Designing a minibinder for a VapC45 PIN like domain-containing protein

Target sequence: MKLLVDHNLSPAIARALQPLYPDHTFQALKDRFPPDTSDVDWMTELDRESGWAVLTKDLRIQSRPHERLALDRSKIVFFFLEGAWRKYSVPEAAARLIRLVPLMAKTVDIADRGRFALPINAGSKLRPHRD

Starting binder sequence: MKKRVAQYFLRRYRRLVKKIKKVFEEDLSAEEEYREVREALRELDKLMEEIEEEMEYEDGEEKEELERILNQLKDLREFLIEWKRELRKRMKRQ

Structure prediction before any mutation:
Amino acid sequence: MKLLVDHNLSPAIARALQPLYPDHTFQALKDRFPPDTSDVDWMTELDRESGWAVLTKDLRIQSRPHERLALDRSKIVFFFLEGAWRKYSVPEAAARLIRLVPLMAKTVDIADRGRFALPINAGSKLRPHRD
Amino acid sequence: MKKRVAQYFLRRYRRLVKKIKKVFEEDLSAEEEYREVREALRELDKLMEEIEEEMEYEDGEEKEELERILNQLKDLREFLIEWKRELRKRMKRQ
């Protein structure tokens, strides 16, 4: 799995996960792309390679028709941190994500696209993200 | 078959990572987890020290691979220090 950590999350999440999962790739969007890179542009770049997913709290791109079309065409899996996730400190979020990486990797391996809400507990099932 | 020193340290790195992931996967009390994280940091510091010493005797691809492992261990160390701090806060709330 290749996971991009969106602007609305700390790059420290990627740095915590990467050493624990050396066979996966974790990158912060802030570290890989210039700060003024549009959502369409970085999604287009990710779509050149298979196996990319995005971890985010919110995907603002859904609000504009042109950007929504690019999102709908992309072969990217999105994982959303909703509800209780928004209260966690960066170390707490990273600690919980450590348990979820296998589920995320399996999801990316099976699906070529989709938008999913991450559960807070590793034993729970993924649910579709609701707009 | 000739074993490389970087392969030796990569195996130790993977073994340590496996132990650390188990700490996060188990249902430990905050006190138990704090002890496990402290032990993990001690093992991690020892491994980093050994890699740094070995890098003084290596060059080329071998040194570059050791440096990649070392950088991963530095990132892991930083996270474990922050997580240890979080656990300490939880222990004080009890």

All structures and binding effects described here are inferred by computation, not observed in experiments.

Design 1. Which direction does affinity move with Asp75 to Asn in the binder's third helix? Prediction: Upward. Both side chains rest against target Arg15, and Asp forms no salt bridge with it, so the neutral amide gives up no ion pair. The contacts do not explain the gain itself. This design becomes the current lead.

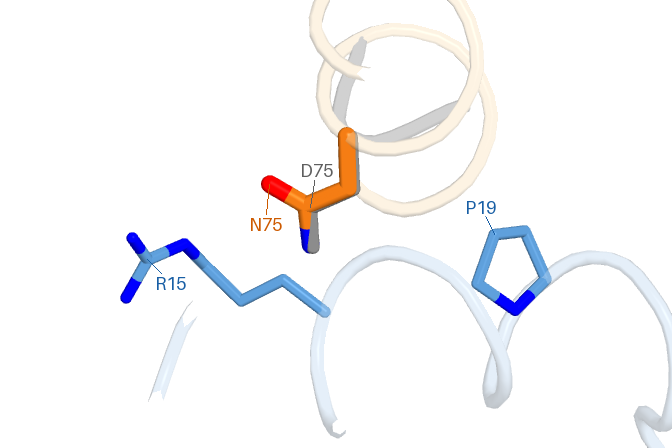
Asp75 to Asn near target Arg15 and Pro19, with the old side chain gray, the new one orange and target residues blue. Dashes in these pictures mark polar contacts in a single prediction; a bond that most other predictions lack is treated as absent in the text.

Design 2. Does the variant with Glu25 to Gln, in the first helix, bind less well than the current lead? Prediction: No, about as well. Glu only grazes target Arg99, and Gln only grazes target Tyr21. Binder Asp27 also loses its salt bridge to target Arg99, apparently at little cost. Glu25 stays.

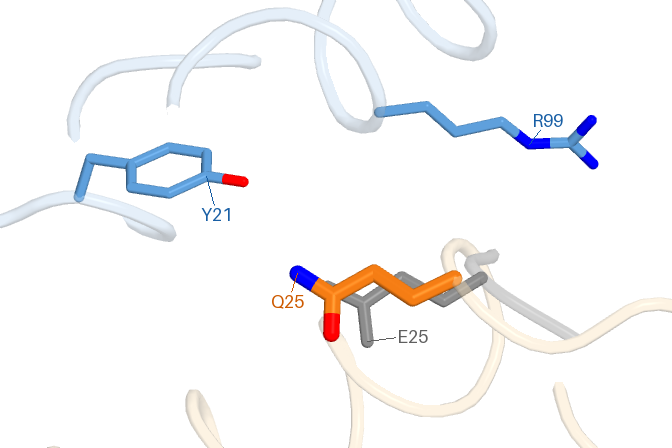
Glu25 to Gln, with target Tyr21 and Arg99.

Design 3. Should I prioritize Asn75 to Gln together with Phe79 to Leu, both in the third helix? Prediction: No, binding falls sharply. In the lead, Asn75 meets target Arg15, while Phe79 sits among target Ala16, Pro91, Ala94, Ala95 and Ile98. The variant cannot be placed reliably on the target. Shrinking such a well-connected ring is a plausible cause, though this pair cannot establish it.

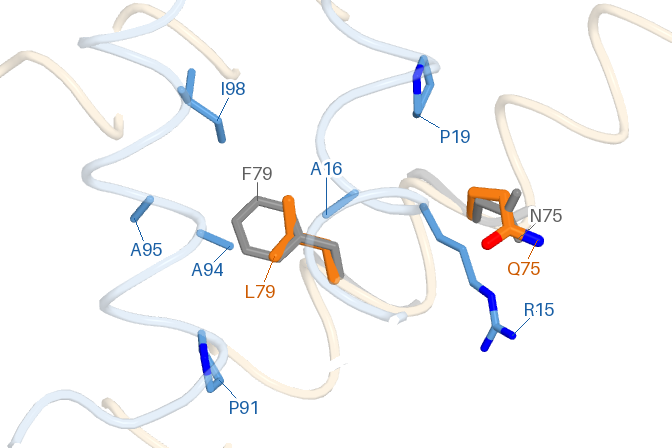
Phe79 to Leu and Asn75 to Gln, with target residues including Arg15, Ala16, Pro91 and Ile98.

Design 4. Which way does affinity move with Leu76 to Phe and Glu82 to Val in the third helix? Prediction: Steeply downward. Leu76 normally lies against target Pro19 and Leu20, and Glu82 against target Pro91. Again no dependable bound arrangement emerges. A rigid ring may crowd the space that Leu fills, but either substitution could be responsible.

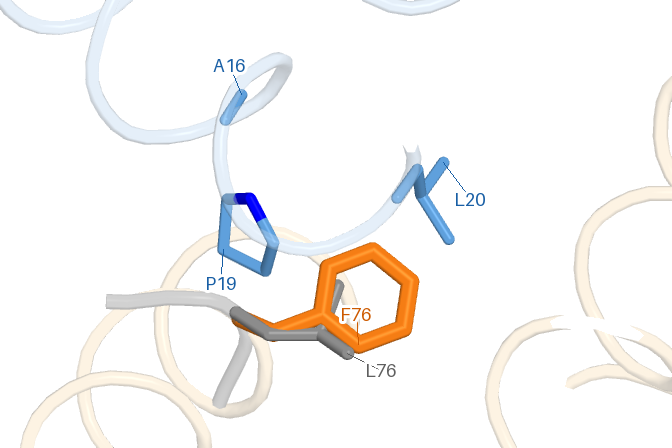
Leu76 to Phe, with target Ala16, Pro19 and Leu20.

Design 5. Does the variant with Gln72 to Val, in the third helix, bind less well than the current lead? Prediction: Yes, less well. Val keeps the contact that Gln makes with target Pro19, but binder Arg14 loses its salt bridge to target Asp23. The branched, nonpolar side chain may shift how the binder sits. Gln72 stays.

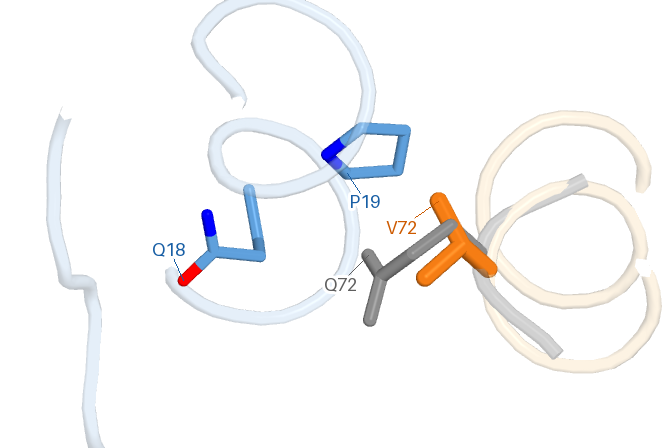
Gln72 to Val, with target Gln18 and Pro19.

Design 6. Should I prioritize Glu25 to Arg? Prediction: No particular reason; binding is about the same. Arg trades a faint contact with target Arg99 for faint ones with target Tyr21 and Pro102, and the salt bridge from binder Asp27 disappears again. Since even a reversal of charge makes little difference, position 25 seems peripheral. The lead is unchanged.

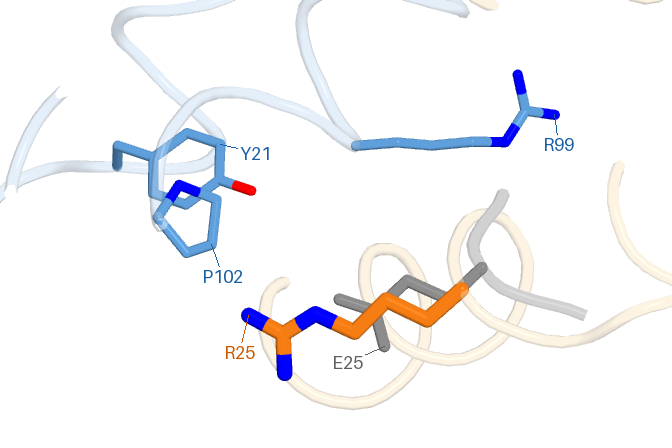
Glu25 to Arg, with target Tyr21, Arg99 and Pro102.

Design 7. Where does affinity go with Lys21 to Ile and Glu25 to Asn in the first helix? Prediction: Upward. Lys21 lies against target Leu20 and Tyr21 and hydrogen-bonds to the backbone of that leucine. Ile gives up the bond but keeps both contacts, and its nonpolar side chain may suit these neighbors better. Asn25, like Glu, just brushes target Arg99. Neither substitution is tested alone, and both enter the current lead.

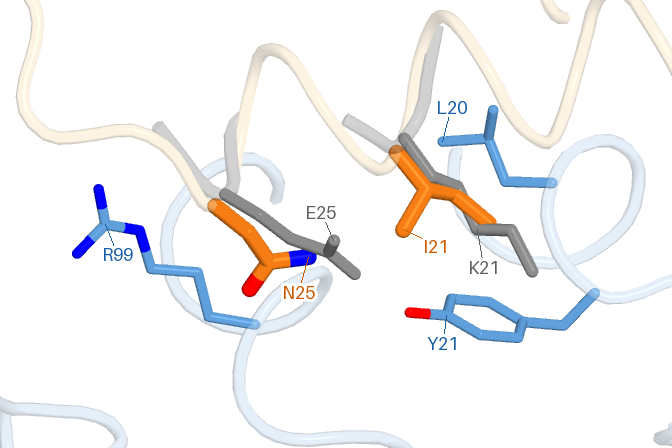
Lys21 to Ile and Glu25 to Asn, with target Leu20, Tyr21 and Arg99.

Design 8. Does the Gln72 to Ser variant bind less well than the current lead? Prediction: No, about as well. The shorter Ser scarcely reaches target Pro19, and binder Asn75 loses its contact with target Arg15. Neither contact appears essential here. The substitution is not kept.

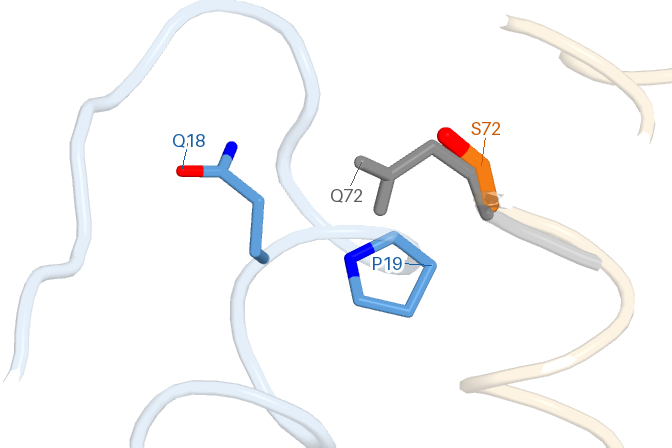
Gln72 to Ser, with target Gln18 and Pro19.

Design 9. Should I prioritize Val17 to Ala in the first helix with Arg38 to Glu in the second? Prediction: No particular reason; binding barely changes. Ala still reaches target Leu20, as Val does, so a methyl group may be enough here. Position 38 has no lasting contact with the target in either form. The lead stays as it is.

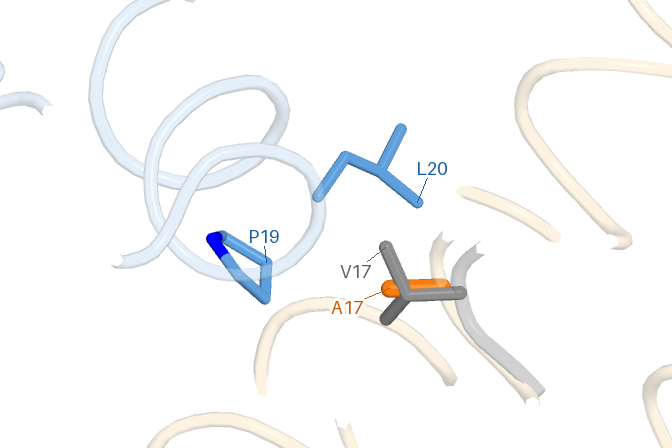
Val17 to Ala, with target Pro19 and Leu20.

Design 10. Which direction does affinity move with Arg14 to Glu, Val17 to Leu, Phe24 to Leu and Phe79 to Tyr? Prediction: Far downward. The variant has no reliable placement on the target. In the lead's first helix, Arg14 pairs with target Asp23, Val17 meets target Leu20, and Phe24 covers target Ala95 and Ile98. Glu could repel the aspartate, Leu at 24 offers less surface, and Tyr at 79 brings a hydroxyl to a nonpolar patch. The four effects cannot be separated.

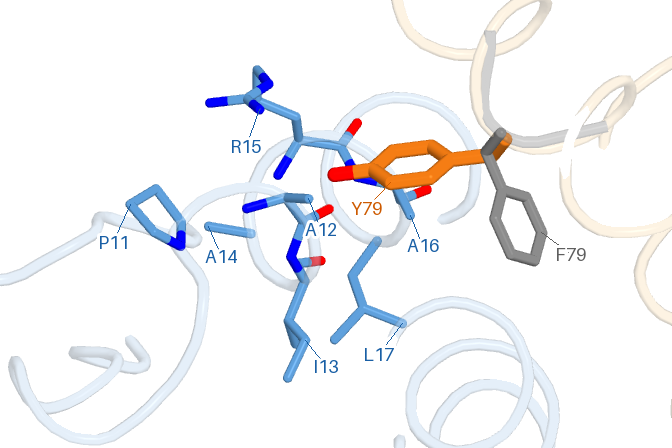
Phe79 to Tyr, with the variant laid onto the earlier design's pose, near target residues Pro11 through Leu17.

Design 11. Does the variant with Arg14 to Met and Leu76 to Val bind less well than the current lead? Prediction: Yes, far less well. Met keeps the contact with target Pro22 but cannot form a salt bridge with target Asp23. Val still touches target Pro19 and Leu20, though it is smaller than Leu and less favorable in a helix. The lost charge, a looser fit or both may account for the drop.

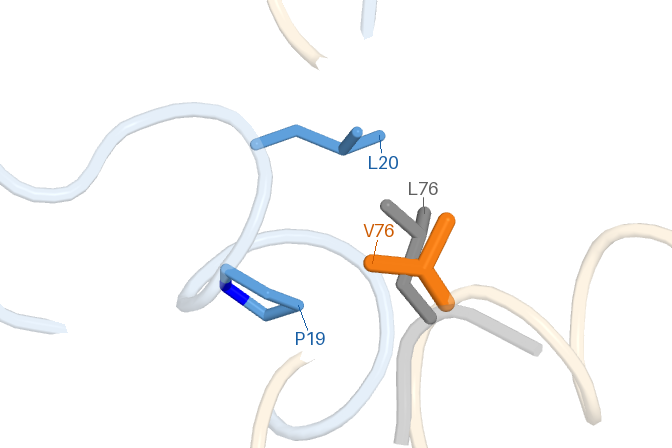
Leu76 to Val, with target Pro19 and Leu20.

Design 12. Should I prioritize Phe79 to Leu on its own? Prediction: No, binding drops a great deal. Leu retains target Ala16 but loses target Pro91, Ala94, Ala95 and Ile98. The broad ring apparently spans two target helices in a way Leu cannot. This substitution alone could account for the outcome of design 3. Phe79 stays.

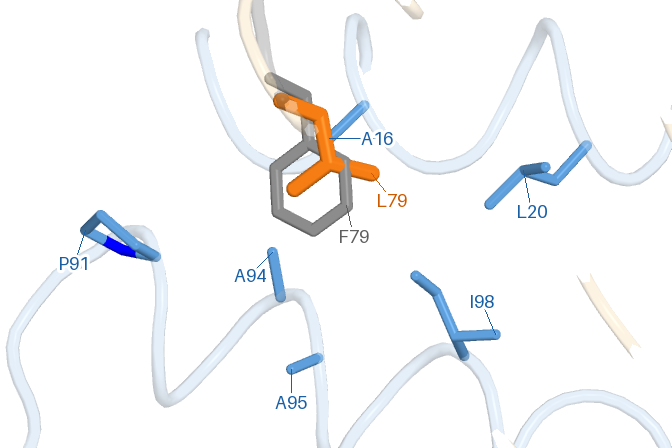
Phe79 to Leu, with target Ala16, Leu20, Pro91, Ala94, Ala95 and Ile98.

Design 13. Which way does affinity move with Phe9 to Leu, Tyr57 to Lys, Ile81 to Thr and Trp83 to His? Prediction: Upward. Positions 9, 57 and 81, one in each helix, make no sustained target contact before or after. Trp83 lies against target Pro91, Glu92 and Ala95, whereas His only skims that proline and alanine. Binder Ile21 gains target Ile98, and Asn25 settles against target Arg99. Meanwhile binder Tyr13 stops resting on target Pro19, and binder Arg90 loses its salt bridge to target Glu92. A small reseating of the binder may explain the gain, but no single substitution can be credited. All four enter the current lead.

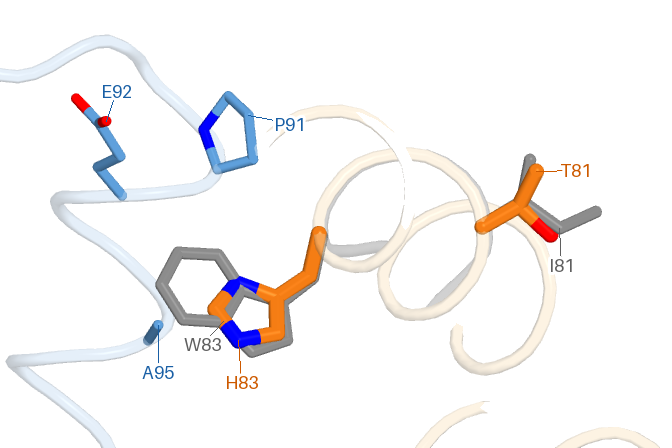
Trp83 to His and Ile81 to Thr, with target Pro91, Glu92 and Ala95.

Design 14. Does the variant with Arg14 to Leu, Ile21 to Gln, Asp27 to Glu and Leu76 to Phe bind less well than the current lead? Prediction: Yes, much less well. Leu14 forfeits the salt bridge to target Asp23. Gln21 hydrogen-bonds to the backbone of target Leu20 but gives up Ile's nonpolar contacts. In the loop after the first helix, Glu27 loses the salt bridge to target Arg99, and Asn25 also slips off that residue. Phe76 still meets target Pro19 and Leu20. Several of these changes may contribute.

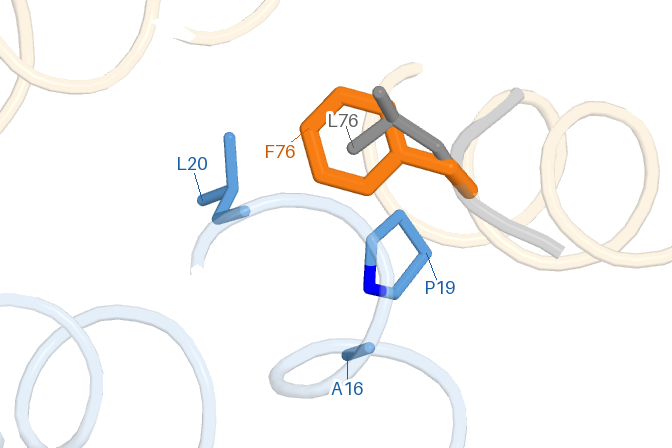
Leu76 to Phe, with target Ala16, Pro19 and Leu20.

Design 15. Should I prioritize Tyr13 to Phe with Ile20 to Met in the first helix? Prediction: No, binding falls. Without the hydroxyl, Phe13 cannot hydrogen-bond to the backbone of target Pro19, and it also loses target Pro22. Met20 hardly reaches target Leu20, against which Ile sits. Binder Arg14, Ile21 and Asn25 lose target Asp23, Ile98 and Arg99, respectively, suggesting that the whole helix loosens. Neither substitution is kept.

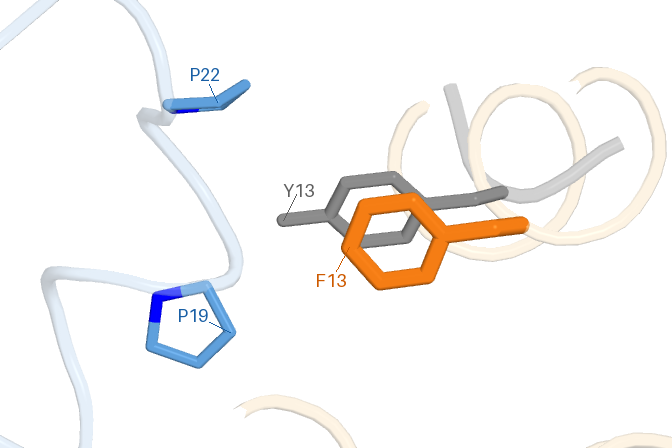
Tyr13 to Phe, with target Pro19 and Pro22.

Design 16. Where does affinity go with Val17 to Ser and Glu82 to Val? Prediction: Nowhere; it stays about level. Ser17 keeps the contact with target Leu20, and Val82 the one with target Pro91. Binder Tyr13 regains its packing against target Pro19, while Phe79 loses target Pro91 and Asp27 loses its salt bridge. The tolerance of Val82 here points toward Phe76 as the trouble in design 4, although the backgrounds differ. The lead is unchanged.

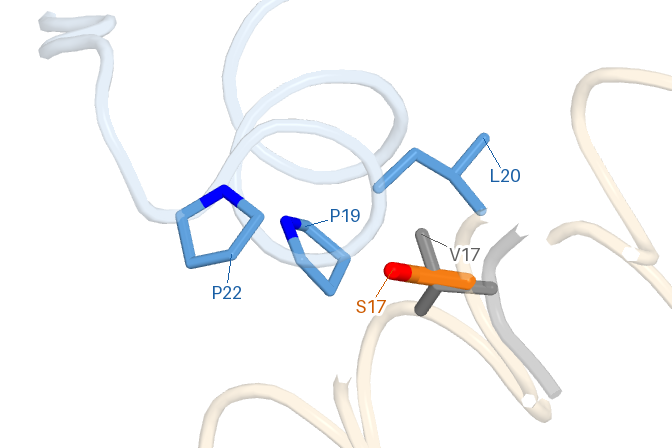
Val17 to Ser, with target Pro19, Leu20 and Pro22.

Design 17. Does the Gln72 to Asp variant bind less well than the current lead? Prediction: No, about as well. In this lead Gln only brushes target Gln18 and Pro19, while Asp sits more closely against the proline to no evident benefit. With Ser also tolerated and Val unfavorable, this position seems to prefer a polar side chain. Gln72 stays.

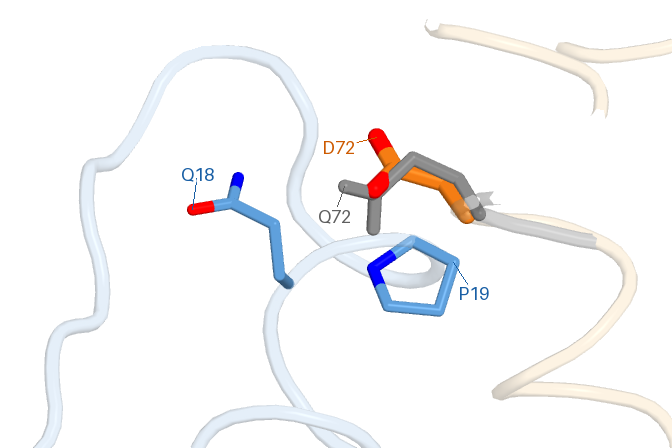
Gln72 to Asp, with target Gln18 and Pro19.

The best design overall is design 13, which is predicted to bind far better than the starting binder, with a confidently modelled interface. It carries Asn75 from design 1, Ile21 and Asn25 from design 7, and its own Leu9, Lys57, Thr81 and His83.

Final binder sequence: MKKRVAQYLLRRYRRLVKKIIKVFNEDLSAEEEYREVREALRELDKLMEEIEEEMEKEDGEEKEELERILNQLKNLREFLTEHKRELRKRMKRQ

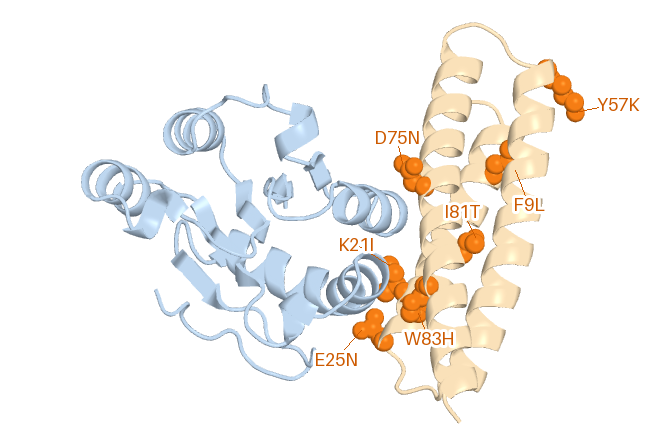
The whole final complex, with the target pale blue, the binder pale orange and side chains that differ from the start as orange spheres.

The predictions favor a binder whose first and third helices cover the nonpolar surface formed by target Ala16, Pro19, Leu20, Pro91, Ala94, Ala95 and Ile98. The clearest requirement is Phe at binder position 79, where Leu appears too small. Binder Leu76, Ile20, Ile21 and Phe24 complete the nonpolar face, although their individual contributions are not isolated.

Beside that face, the predictions favor binder Tyr13, whose hydroxyl bonds to the backbone of target Pro19, and a positively charged Arg14 facing target Asp23. Every design that loses this salt bridge fares worse, whereas the one between binder Asp27 and target Arg99 can go at little predicted cost. Neutral Asn is preferred to Asp at binder position 75. There is more freedom at binder positions 17, which accepts small side chains, 25 and 72, which accept several polar ones, and 82, while 83 need not be Trp.

The changes to avoid, on these predictions, are shrinking Phe79 and placing Val at 72. Replacing Arg14, resizing Leu76 and changing Tyr13 together with Ile20 also look unfavorable, though that evidence comes from combined substitutions.